# Reading an Antibody Interface on Lipoate–Protein Ligase, One Mutation at a Time

## The target and how the starting design sits

The target is lipoate–protein ligase from Archaea, an enzyme that attaches lipoate to other proteins; the chain used here may be only one of its domains.

Target sequence: MTRSGSVKVPDGKLVEVTLTGDERIESARVTGDFFLEPPEARAELEAALEGKPLDVDREALVEAIEAVDAQFIGFDADHLAEATMEAIA

The binder is an antibody Fv, a VH paired with a VL, numbered sequentially along each chain.

Starting design: VH: QVQLQQSGPELVRPGVSVKISCKGSGYTFTIGSMHWVKQSHAKSLEWIGVFYPFTGTTNYNQKFKGRATMTVDKSSSTAYMELARLTSEDSAIYYCARVVVFSPGRRGLVYWGQGTSVTVSS VL: DIVLTQSPASLAVSLGQRATISCRASESVSLFGFNFMNWFQQKPGQPPKLLISAASHRLSGVPARFIGSGSGTDFSLNIHPVEEDDTAMYFCQQNVDGTFTFGGGTKLEIK

Predicted structure:
């Protein structure tokens, strides 16, 4: 079952999350018109979301995203966490 | 909570190598980066390099390239930094540290190990 | 390779007064409209503690009397009013590219 959520950042970029899983996020895909430096960090952001329980709280998501050592351009960890929470809901 | 626990003090002779460990807990070890920083007797801080466990890639300060080797053991959530051909100038405290990215442009070394003292004496 | 020059190397400031520490970068540390300059405090026997990121953004729990400012190549840390607990080493640090470099450090003592 595929779930999705998105956030349009004010004066920023679109951040979209597509995920699957029943009790836990089994796979996650992060898309949008933002930039990452280095660009390989997209896969790492996806990996940071994977394995989280579907009842994860927002602060746990923010902490996991903030651990990815990359430059997020056009969004921040709070925006990605919000899109993820929308996808789970 | 994120914790970085380093190995204990080392007293070594010139010309040998030392290998320092840094065990991470309270986070997913394969996510993010592990940095190594030297602090000499003059209190100056020098970045040694970074290891990214997710990709296995590294970036070294040129000053240490060829003498410093960073590795990880994912199964034990432990990072290592080995420094070869030691001289008295390598006597220092060595730290492992992790970056947190708060928002665009706001990132920094937030979590630090307690430090490992290395003394090189003849 | 970006060199950070801190000044002064040390200073002694009376309790309640202002301490000003400057950091000059050999190249701009601005990218994407952000300043990639951090400030650390280090007390004896402890690892460095990140106080300020992106030139001026205090981390949670850092007192408002710590004010970072600057852009491009010229940055400063102001501490006002200084308190006895502020006796420490202070370092600037850039992370604008794939490398990290630190300033030479400033020792602050409270008279």
């Amino acid at each position: 079952m595929t779930r999705s959520g998105s956030v349009k950042v004010p004066d920023g970029k679109l951040v979209e999350v597509t995920l699957t899983g029943d009790e836990r996020i089994e796979s996650a895909r992060v898309t949008g018109d933002f930039f990452l430096e280095p660009p390989e960090a997209r896969a790492e952001l996806e990996a940071a979301l994977e394995g989280k329980p579907l009842d994860v709280d927002r602060e746990a998501l923010v902490e996991a995203i903030e651990a990815v050592d990359a430059q997020f351009i056009g969004f921040d960890a709070d925006h990605l966490a919000e899109a993820t929470m929308e996808a789970i809901a | 909570q994120v914790q970085l626990q380093q190995s204990g003090p080392e007293l070594v002779r010139p010309g040998v190598s030392v290998k320092i460990s840094c065990k991470g807990s309270g986070y997913t070890f394969t996510i993010g980066s592990m940095h190594w920083v030297k602090q000499s007797h003059a209190k100056s801080l020098e970045w040694i390099g970074v290891f990214y466990p997710f990709t296995g890639t590294t970036n070294y300060n040129q000053k240490f390239k060829g003498r410093a080797t960073m590795t990880v053991d994912k199964s034990s959530s432990t990072a290592y930094m080995e420094l070869a051909r030691l001289t008295s100038e390598d006597s220092a405290i060595y730290y492992c540290a992790r970056v947190v990215v708060f928002s665009p442009g706001r990132r920094g070394l937030v979590y630090w190990g307690q430090g490992t003292s290395v003394t090189v004496s003849s | 390779d970006i060199v950070l020059t801190q000044s002064p190397a040390s200073l002694a400031v009376s309790l309640g007064q202002r301490a000003t520490i400057s950091c000059r970068a050999s190249e701009s540390v601005s990218l994407f409209g952000f300043n990639f300059m951090n400030w650390f405090q280090q007390k004896p026997g402890q690892p460095p503690k990140l106080l300020i990121s992106a030139a001026s953004h205090r981390l949670s729990g850092v007192p408002a009397r710590f004010i970072g400012s600057g852009s491009g190549t010229d940055f400063s840390l102001n501490i006002h009013p200084v308190e006895e607990d502020d006796t420490a080493m202070y370092f600037c640090q850039q992370n604008v590219d794939g490398t990290f470099t630190f300033g030479g450090g400033t020792k602050l003592e409270i008279k």

Everything here about binding is an estimate from modelled structures, and no experiment has tested it.

In the model, VH does most of the work. From CDR-H1, Ile31 rests on target Ala47, Ala48, Ala67 and Val68, the backbone of Gly32 hydrogen-bonds to target Glu44, and Ser33 and His35 hydrogen-bond to target Asp69. From CDR-H2, Phe54 covers target Ala43, Glu44 and Ala47, while Tyr52 lies against Asp69. In CDR-H3, Val100 touches target Glu66, Val101 pairs with it backbone to backbone, and Arg107 forms a salt bridge with Asp69. VL adds Phe36, against target Gln71.

Each design below changes the running best, which at first is this starting design. Try to answer each question before reading on.

## CDR-H2, CDR-H1 and CDR-H3 against the helices

Q: Does VH Phe54Pro make this binder a better binder?

A: No, it is predicted to be a much worse one, so the running best stands. Phe54, in CDR-H2, lies over target Ala43, Glu44 and Ala47. The proline variant has no reliably modelled pose, so its contacts cannot be read. Proline is smaller and not aromatic, and probably covers this patch less well.

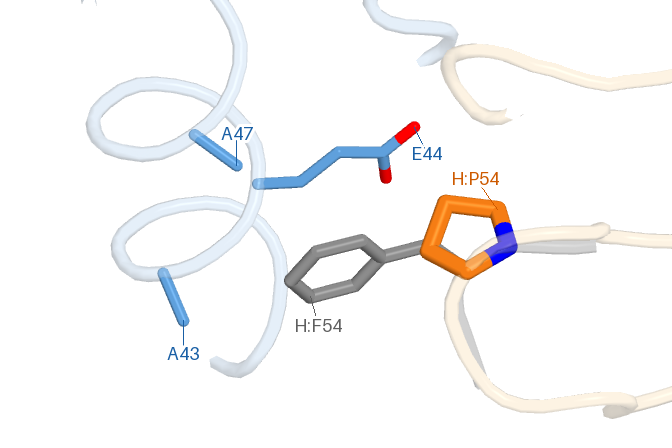
Close-up of VH Phe54Pro near target Ala43, Glu44 and Ala47, with the old side chain in gray, the new one in orange and the target's residues in blue. Throughout, dashed lines are the polar contacts of just the one model drawn; only those that persist from model to model count as bonds in the text.

Q: In terms of binding, is the VH Phe102Val plus VL Val96Thr variant an improvement or a regression over the running best?

A: A large regression, by prediction, and it is set aside. Phe102, in CDR-H3, only grazes target Glu66 and Asp76, and valine there holds nothing steadily. In CDR-L3, Val96 is just within reach of target Gln71, and Thr96 gains a backbone hydrogen bond to it. The whole binder also sits differently, so the contacts do not show which mutation is to blame.

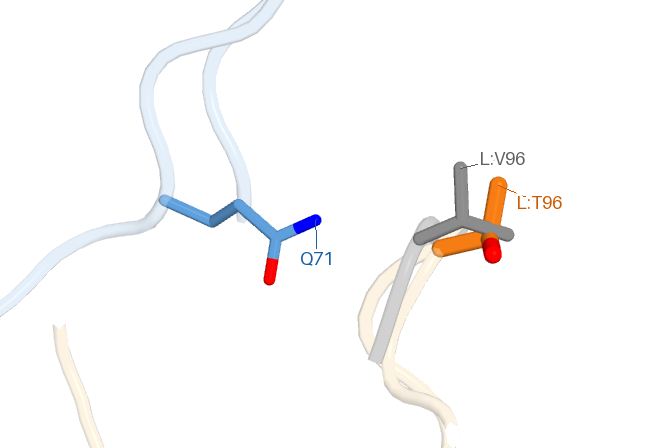
Close-up of VL Val96Thr beside target Gln71.

Q: I wonder if you could help me understand the effect of VH Ile31Thr on how well the binder recognises the target.

A: Predicted recognition suffers, and the running best is unchanged. Ile31 spreads over target Ala47, Ala48, Ala67 and Val68; Thr31 keeps only Ala67. The pose shifts, bringing Tyr52 onto Glu44, but the backbone bond from Gly32 to Glu44 disappears. Threonine is smaller and more polar than isoleucine, which probably suits this nonpolar patch less.

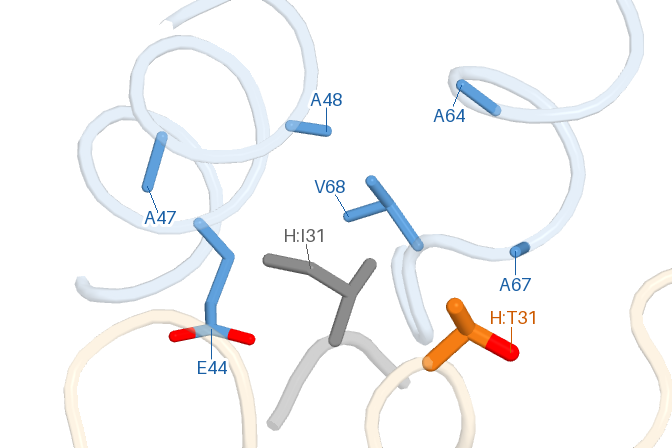
Close-up of VH Ile31Thr near target Glu44, Ala47, Ala48, Ala64, Ala67 and Val68.

Q: I'd be very thankful if you could tell me whether the VH Val100Arg plus Arg107Val variant loses or gains affinity relative to the running best.

A: It loses a great deal of predicted affinity and is not kept. Both residues belong to CDR-H3: Val100 lies against target Glu66, and Arg107 forms a salt bridge with target Asp69. The variant's pose is too uncertain to show what replaces them. Valine has no charge to offer Asp69, a likely part of the loss, though the two mutations are never separated.

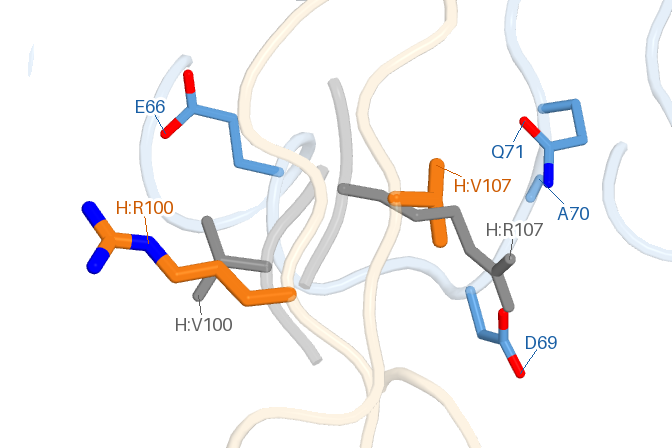
Close-up of VH Arg107Val and Val100Arg near target Glu66, Asp69, Ala70 and Gln71.

Q: Does VH Phe54Arg make this binder a better binder?

A: No, a worse one is predicted, and the running best stays. The side chain of Arg54 hydrogen-bonds to the backbone of target Ala47 and still touches that residue, but the contacts of Phe54 with Ala43 and Glu44 go. As the pose shifts, Ile31 also leaves Ala47, Ala48 and Val68. A charged side chain probably covers these alanines less well than an aromatic one.

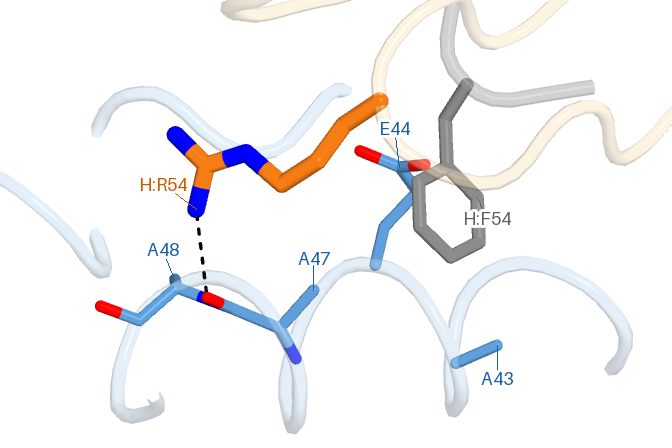
Close-up of VH Phe54Arg near target Ala43, Glu44, Ala47 and Ala48.

## The CDR-H3 tip and the neighbouring loops

Q: In terms of binding, is the VH Phe102Arg variant an improvement or a regression over the running best?

A: A predicted improvement, and it becomes the running best. Phe102 has only marginal contact with target Glu66 and Asp76. Arg102 forms salt bridges with Glu66 and Asp78, rests on Val62 and pairs backbone to backbone with Ala77. The likely reason is charge: a positive side chain now meets two acidic ones.

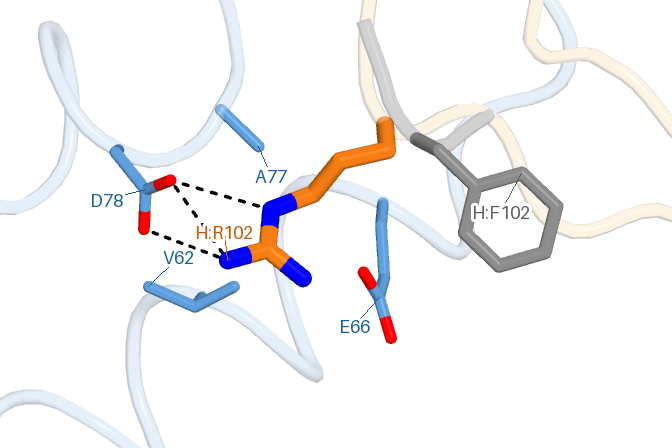
Close-up of VH Phe102Arg near target Val62, Glu66, Ala77 and Asp78.

Q: I wonder if you could help me understand the effect of VH Ile31Tyr plus Arg102Trp on how well the binder recognises the target.

A: Recognition is predicted to suffer, so Ile31 and Arg102 both remain. Tyr31 hydrogen-bonds to target Lys52 and reaches Glu63, Ala64 and Ala67, but leaves Ala47, Ala48 and Val68. Trp102 makes no lasting contact, so the salt bridges to Glu66 and Asp78 vanish. Tryptophan's lack of charge is a plausible cause, but the pose shifts and the mutations come together.

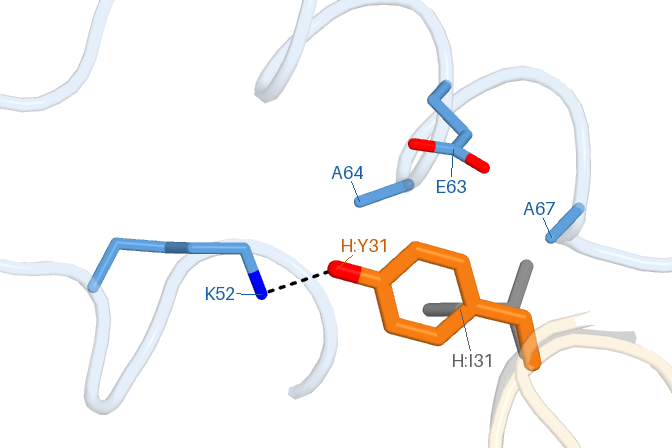
Close-up of VH Ile31Tyr near target Lys52, Glu63, Ala64 and Ala67.

Q: I'd be very thankful if you could tell me whether the VH Thr57Val variant loses or gains affinity relative to the running best.

A: Neither, according to the prediction; the running best is kept. Residue 57, in CDR-H2, has no steady contact with the target as threonine or as valine. Swapping a polar side chain for a nonpolar one probably matters little where neither meets the target.

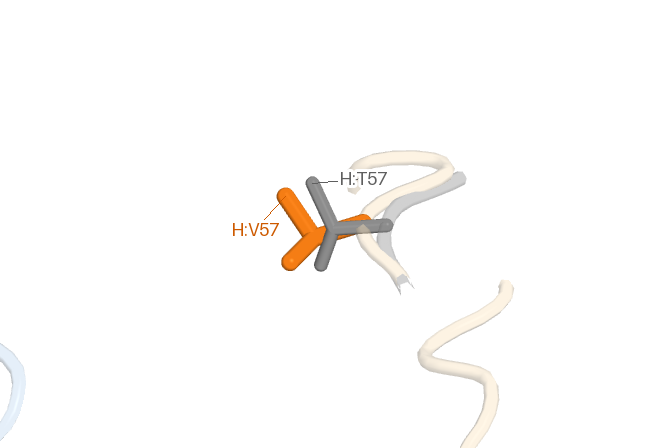
Close-up of VH Thr57Val, with no target residue close enough to be drawn.

Q: Does VH Arg98Lys plus Arg102Glu make this binder a better binder?

A: No, the prediction is a worse one, and the running best holds. Arg98 merely skirts target Ala67, and Lys98 settles on nothing. Glu102 keeps the backbone pairing with target Ala77 but gives up Val62 and both salt bridges, and its negative charge now lies near that of Glu66. That repulsion probably hurts, although the pair is tested only together.

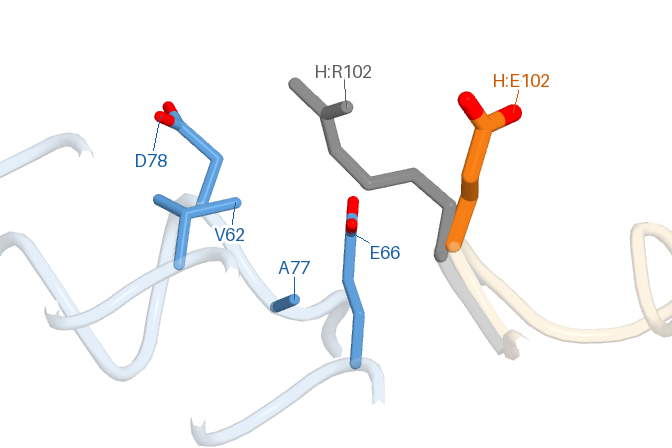
Close-up of VH Arg102Glu near target Val62, Glu66, Ala77 and Asp78.

Q: In terms of binding, is the VH Tyr52Phe variant an improvement or a regression over the running best?

A: Neither; it is predicted to perform on par, and Tyr52 stays. Both side chains lie against target Asp69 from CDR-H2. They differ only by a hydroxyl group, which makes no recorded hydrogen bond to the target here and so is probably dispensable.

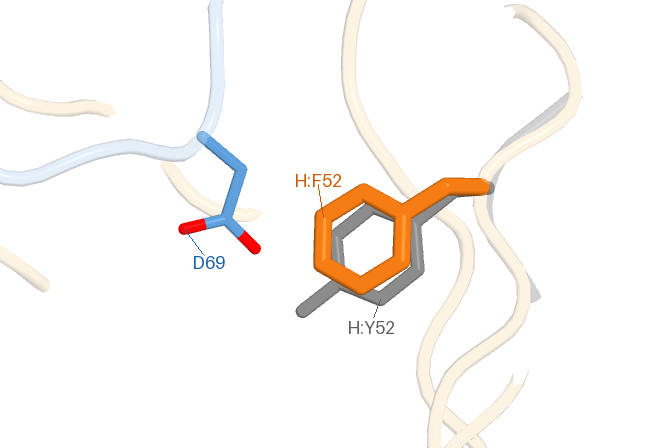
Close-up of VH Tyr52Phe near target Asp69.

Q: I wonder if you could help me understand the effect of VH Tyr52Asn plus Val101Asn on how well the binder recognises the target.

A: Predicted recognition improves, and this design is the new running best. Asn52 gives up Asp69 for a hydrogen bond to target Glu44. Asn101 keeps the backbone pairing with Glu66, its side chain hydrogen-bonds to the backbone of target Val68 and Ala70, and it touches Phe72. Ile31 loses Val68. Polar side chains probably help by adding these hydrogen bonds, but the two contributions cannot be told apart.

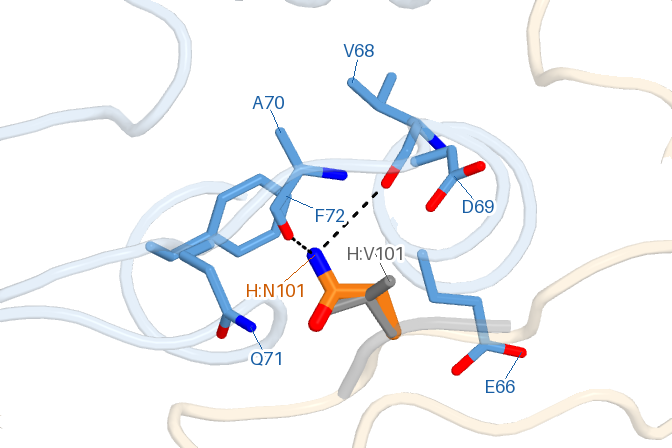
Close-up of VH Val101Asn near target Glu66, Val68, Asp69, Ala70, Gln71 and Phe72.

## CDR-H1 on the alanine patch

Q: I'd be very thankful if you could tell me whether the VH Ile31Val plus Arg102Asn variant loses or gains affinity relative to the running best.

A: A large loss of affinity is predicted, and the variant is dropped. Val31 still rests on target Ala47 and Ala48, just as Ile31 does. Asn102 hydrogen-bonds to Glu66 and Asp78 and keeps its backbone pairing with Ala77, but has no charge for salt bridges and leaves Val62. The missing charge is a likely factor, yet so large a drop is not fully explained by these contacts.

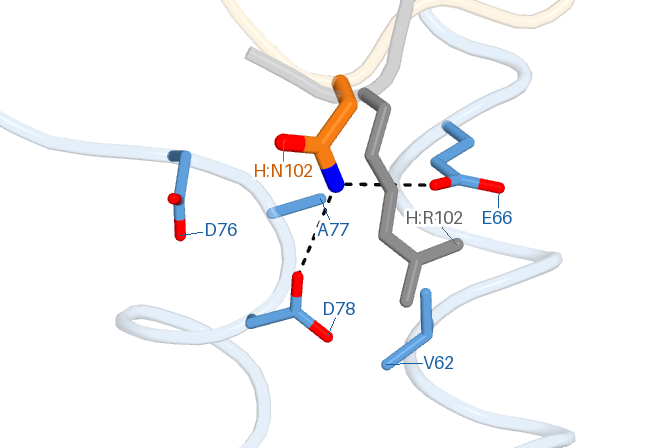
Close-up of VH Arg102Asn near target Val62, Glu66, Asp76, Ala77 and Asp78.

Q: Does VH Ile31Phe plus Gly32Ala make this binder a better binder?

A: No, it is predicted to be a far worse one, so the running best remains. Phe31 touches the same target alanines, Ala47 and Ala48. At the next position, Gly32's backbone hydrogen bond to Glu44 is gone, and Ala32 rests on Ala67 instead. Losing that polar contact may be part of the cost, though the mutations are not separated.

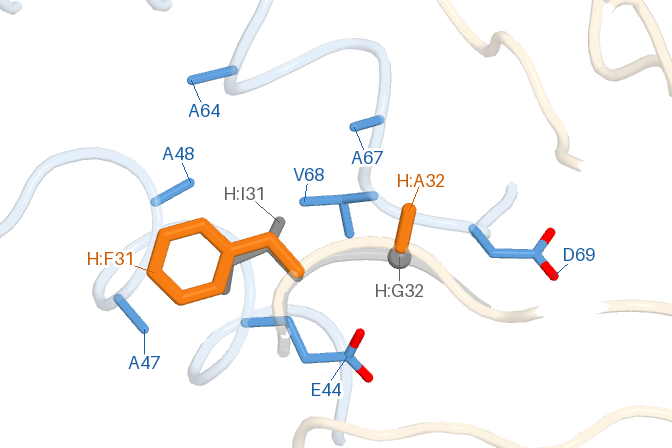
Close-up of VH Ile31Phe and Gly32Ala near target Glu44, Ala47, Ala48, Ala64, Ala67, Val68 and Asp69.

Q: In terms of binding, is the VH Ile31Phe plus Gly32Pro variant an improvement or a regression over the running best?

A: A regression, and a large one by prediction; nothing is carried forward. Phe31 now finds no lasting partner on the target, and Pro32 comes only marginally near Ala67. The backbone bond to Glu44 is missing again. With both the nonpolar cover and that hydrogen bond gone, a weaker predicted fit is unsurprising, but neither mutation can be singled out.

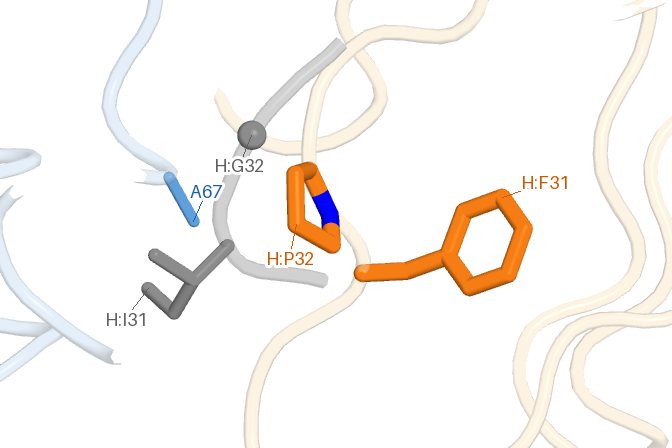
Close-up of VH Ile31Phe and Gly32Pro near target Ala67.

## CDR-H3 beside the acidic loop, and the CDR1 loops

Q: I wonder if you could help me understand the effect of VH Ser103Gly on how well the binder recognises the target.

A: Recognition improves in the prediction, and Gly103 joins the running best. Ser103 rests on target Asp76, while Gly103 is only loosely near Phe72 and Asp76. Meanwhile its neighbours gain: Arg102 now also lies against Glu66, and Arg107 against Ala70. Glycine's small size may give CDR-H3 room to settle.

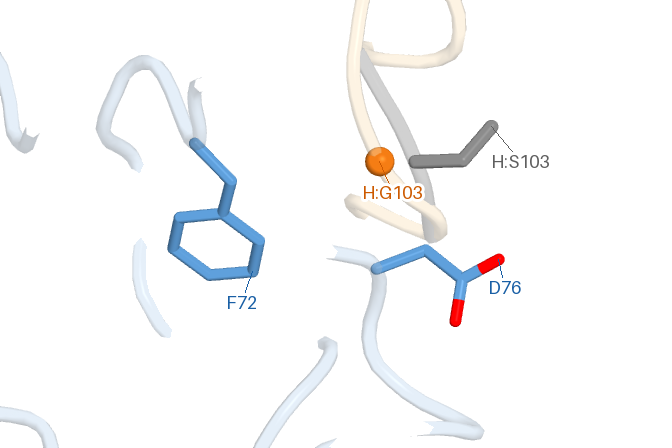
Close-up of VH Ser103Gly near target Phe72 and Asp76.

Q: I'd be very thankful if you could tell me whether the VH Ser33Arg variant loses or gains affinity relative to the running best.

A: Neither gain nor loss is predicted, and Ser33 is retained. Ser33 both hydrogen-bonds to and touches target Asp69; Arg33 touches it too and forms a salt bridge. At the same time, Asn52 loses its hydrogen bond to Glu44. The added charge pairing and that lost bond may roughly cancel.

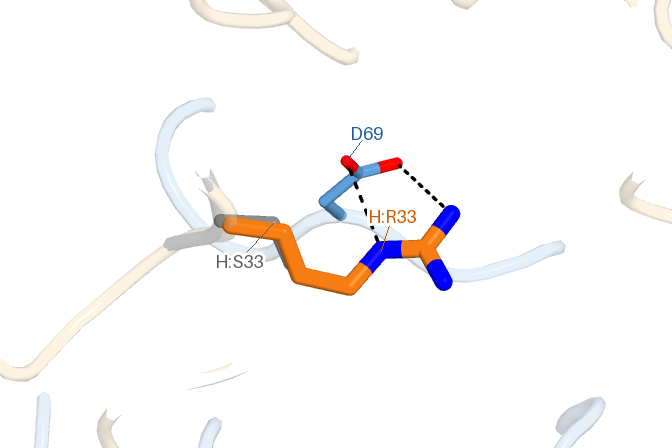
Close-up of VH Ser33Arg near target Asp69.

Q: Does VL Leu31His make this binder a better binder?

A: No, it is predicted to be no different, and Leu31 stays. This CDR-L1 residue has no steady contact with the target as leucine, and as histidine it only approaches Gln71. A more polar side chain probably changes little at so loose a contact.

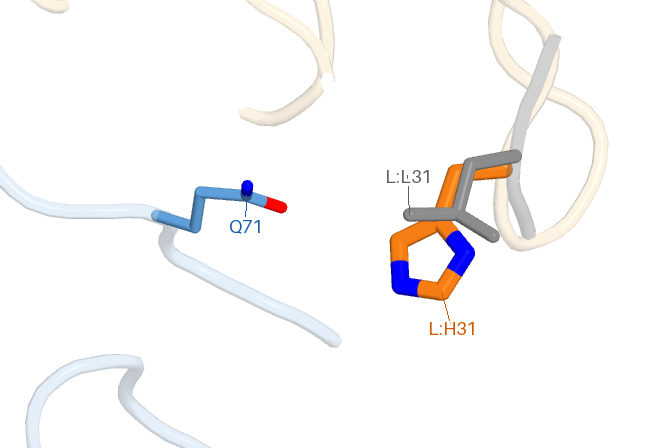
Close-up of VL Leu31His near target Gln71.

## The final design

The overall best is the running best with Gly103. It carries four VH mutations, Tyr52Asn, Val101Asn, Phe102Arg and Ser103Gly, and is predicted to bind far better than the starting design.

Final design: VH: QVQLQQSGPELVRPGVSVKISCKGSGYTFTIGSMHWVKQSHAKSLEWIGVFNPFTGTTNYNQKFKGRATMTVDKSSSTAYMELARLTSEDSAIYYCARVVNRGPGRRGLVYWGQGTSVTVSS VL: DIVLTQSPASLAVSLGQRATISCRASESVSLFGFNFMNWFQQKPGQPPKLLISAASHRLSGVPARFIGSGSGTDFSLNIHPVEEDDTAMYFCQQNVDGTFTFGGGTKLEIK

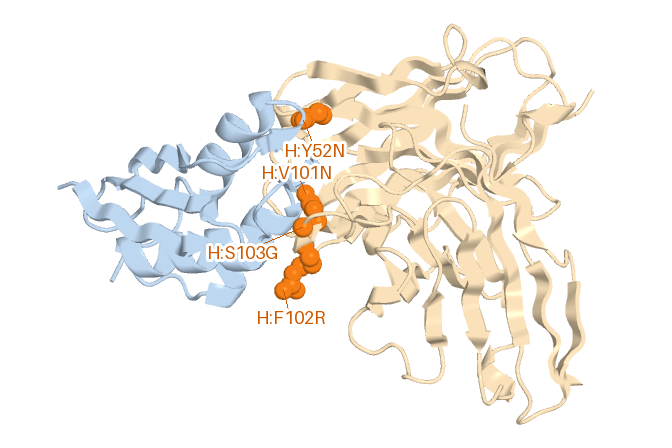
The whole final complex, with the target in pale blue, the binder in pale orange and the side chains that differ from the start shown as orange spheres.

## What this target wants from a binder

The predictions favor a binder that covers the alanines and answers the acids. At VH 54, they favor an aromatic phenylalanine over target Ala43, Glu44 and Ala47; proline and arginine each do worse alone. At VH 31, they favor isoleucine over threonine. Valine, tyrosine and phenylalanine appear there only in losing pairs, so their own effects stay open. Keeping Gly32 looks prudent, since its backbone bond to Glu44 is absent from both variants that replace it, though each also changes Ile31.

At VH 102, a positive charge is favored, facing target Glu66 and Asp78. Arginine beats phenylalanine on its own; glutamate, tryptophan and asparagine do worse, but always alongside another mutation. Next to it, glycine is favored over serine at VH 103. Asparagines at VH 52 and 101 are favored as a pair, adding hydrogen bonds to Glu44 and to the backbone of Val68 and Ala70.

Target Asp69 is met by Ser33, His35 and Arg107 of VH. Serine and arginine look equivalent at 33, while removing Arg107 is tried only together with Val100Arg, so keeping it is the cautious choice. VH 57 and VL 31 seem tolerant, with little contact to lose. Above all, the predictions advise against placing negative charge beside Glu66 or giving up nonpolar cover on the alanine patch.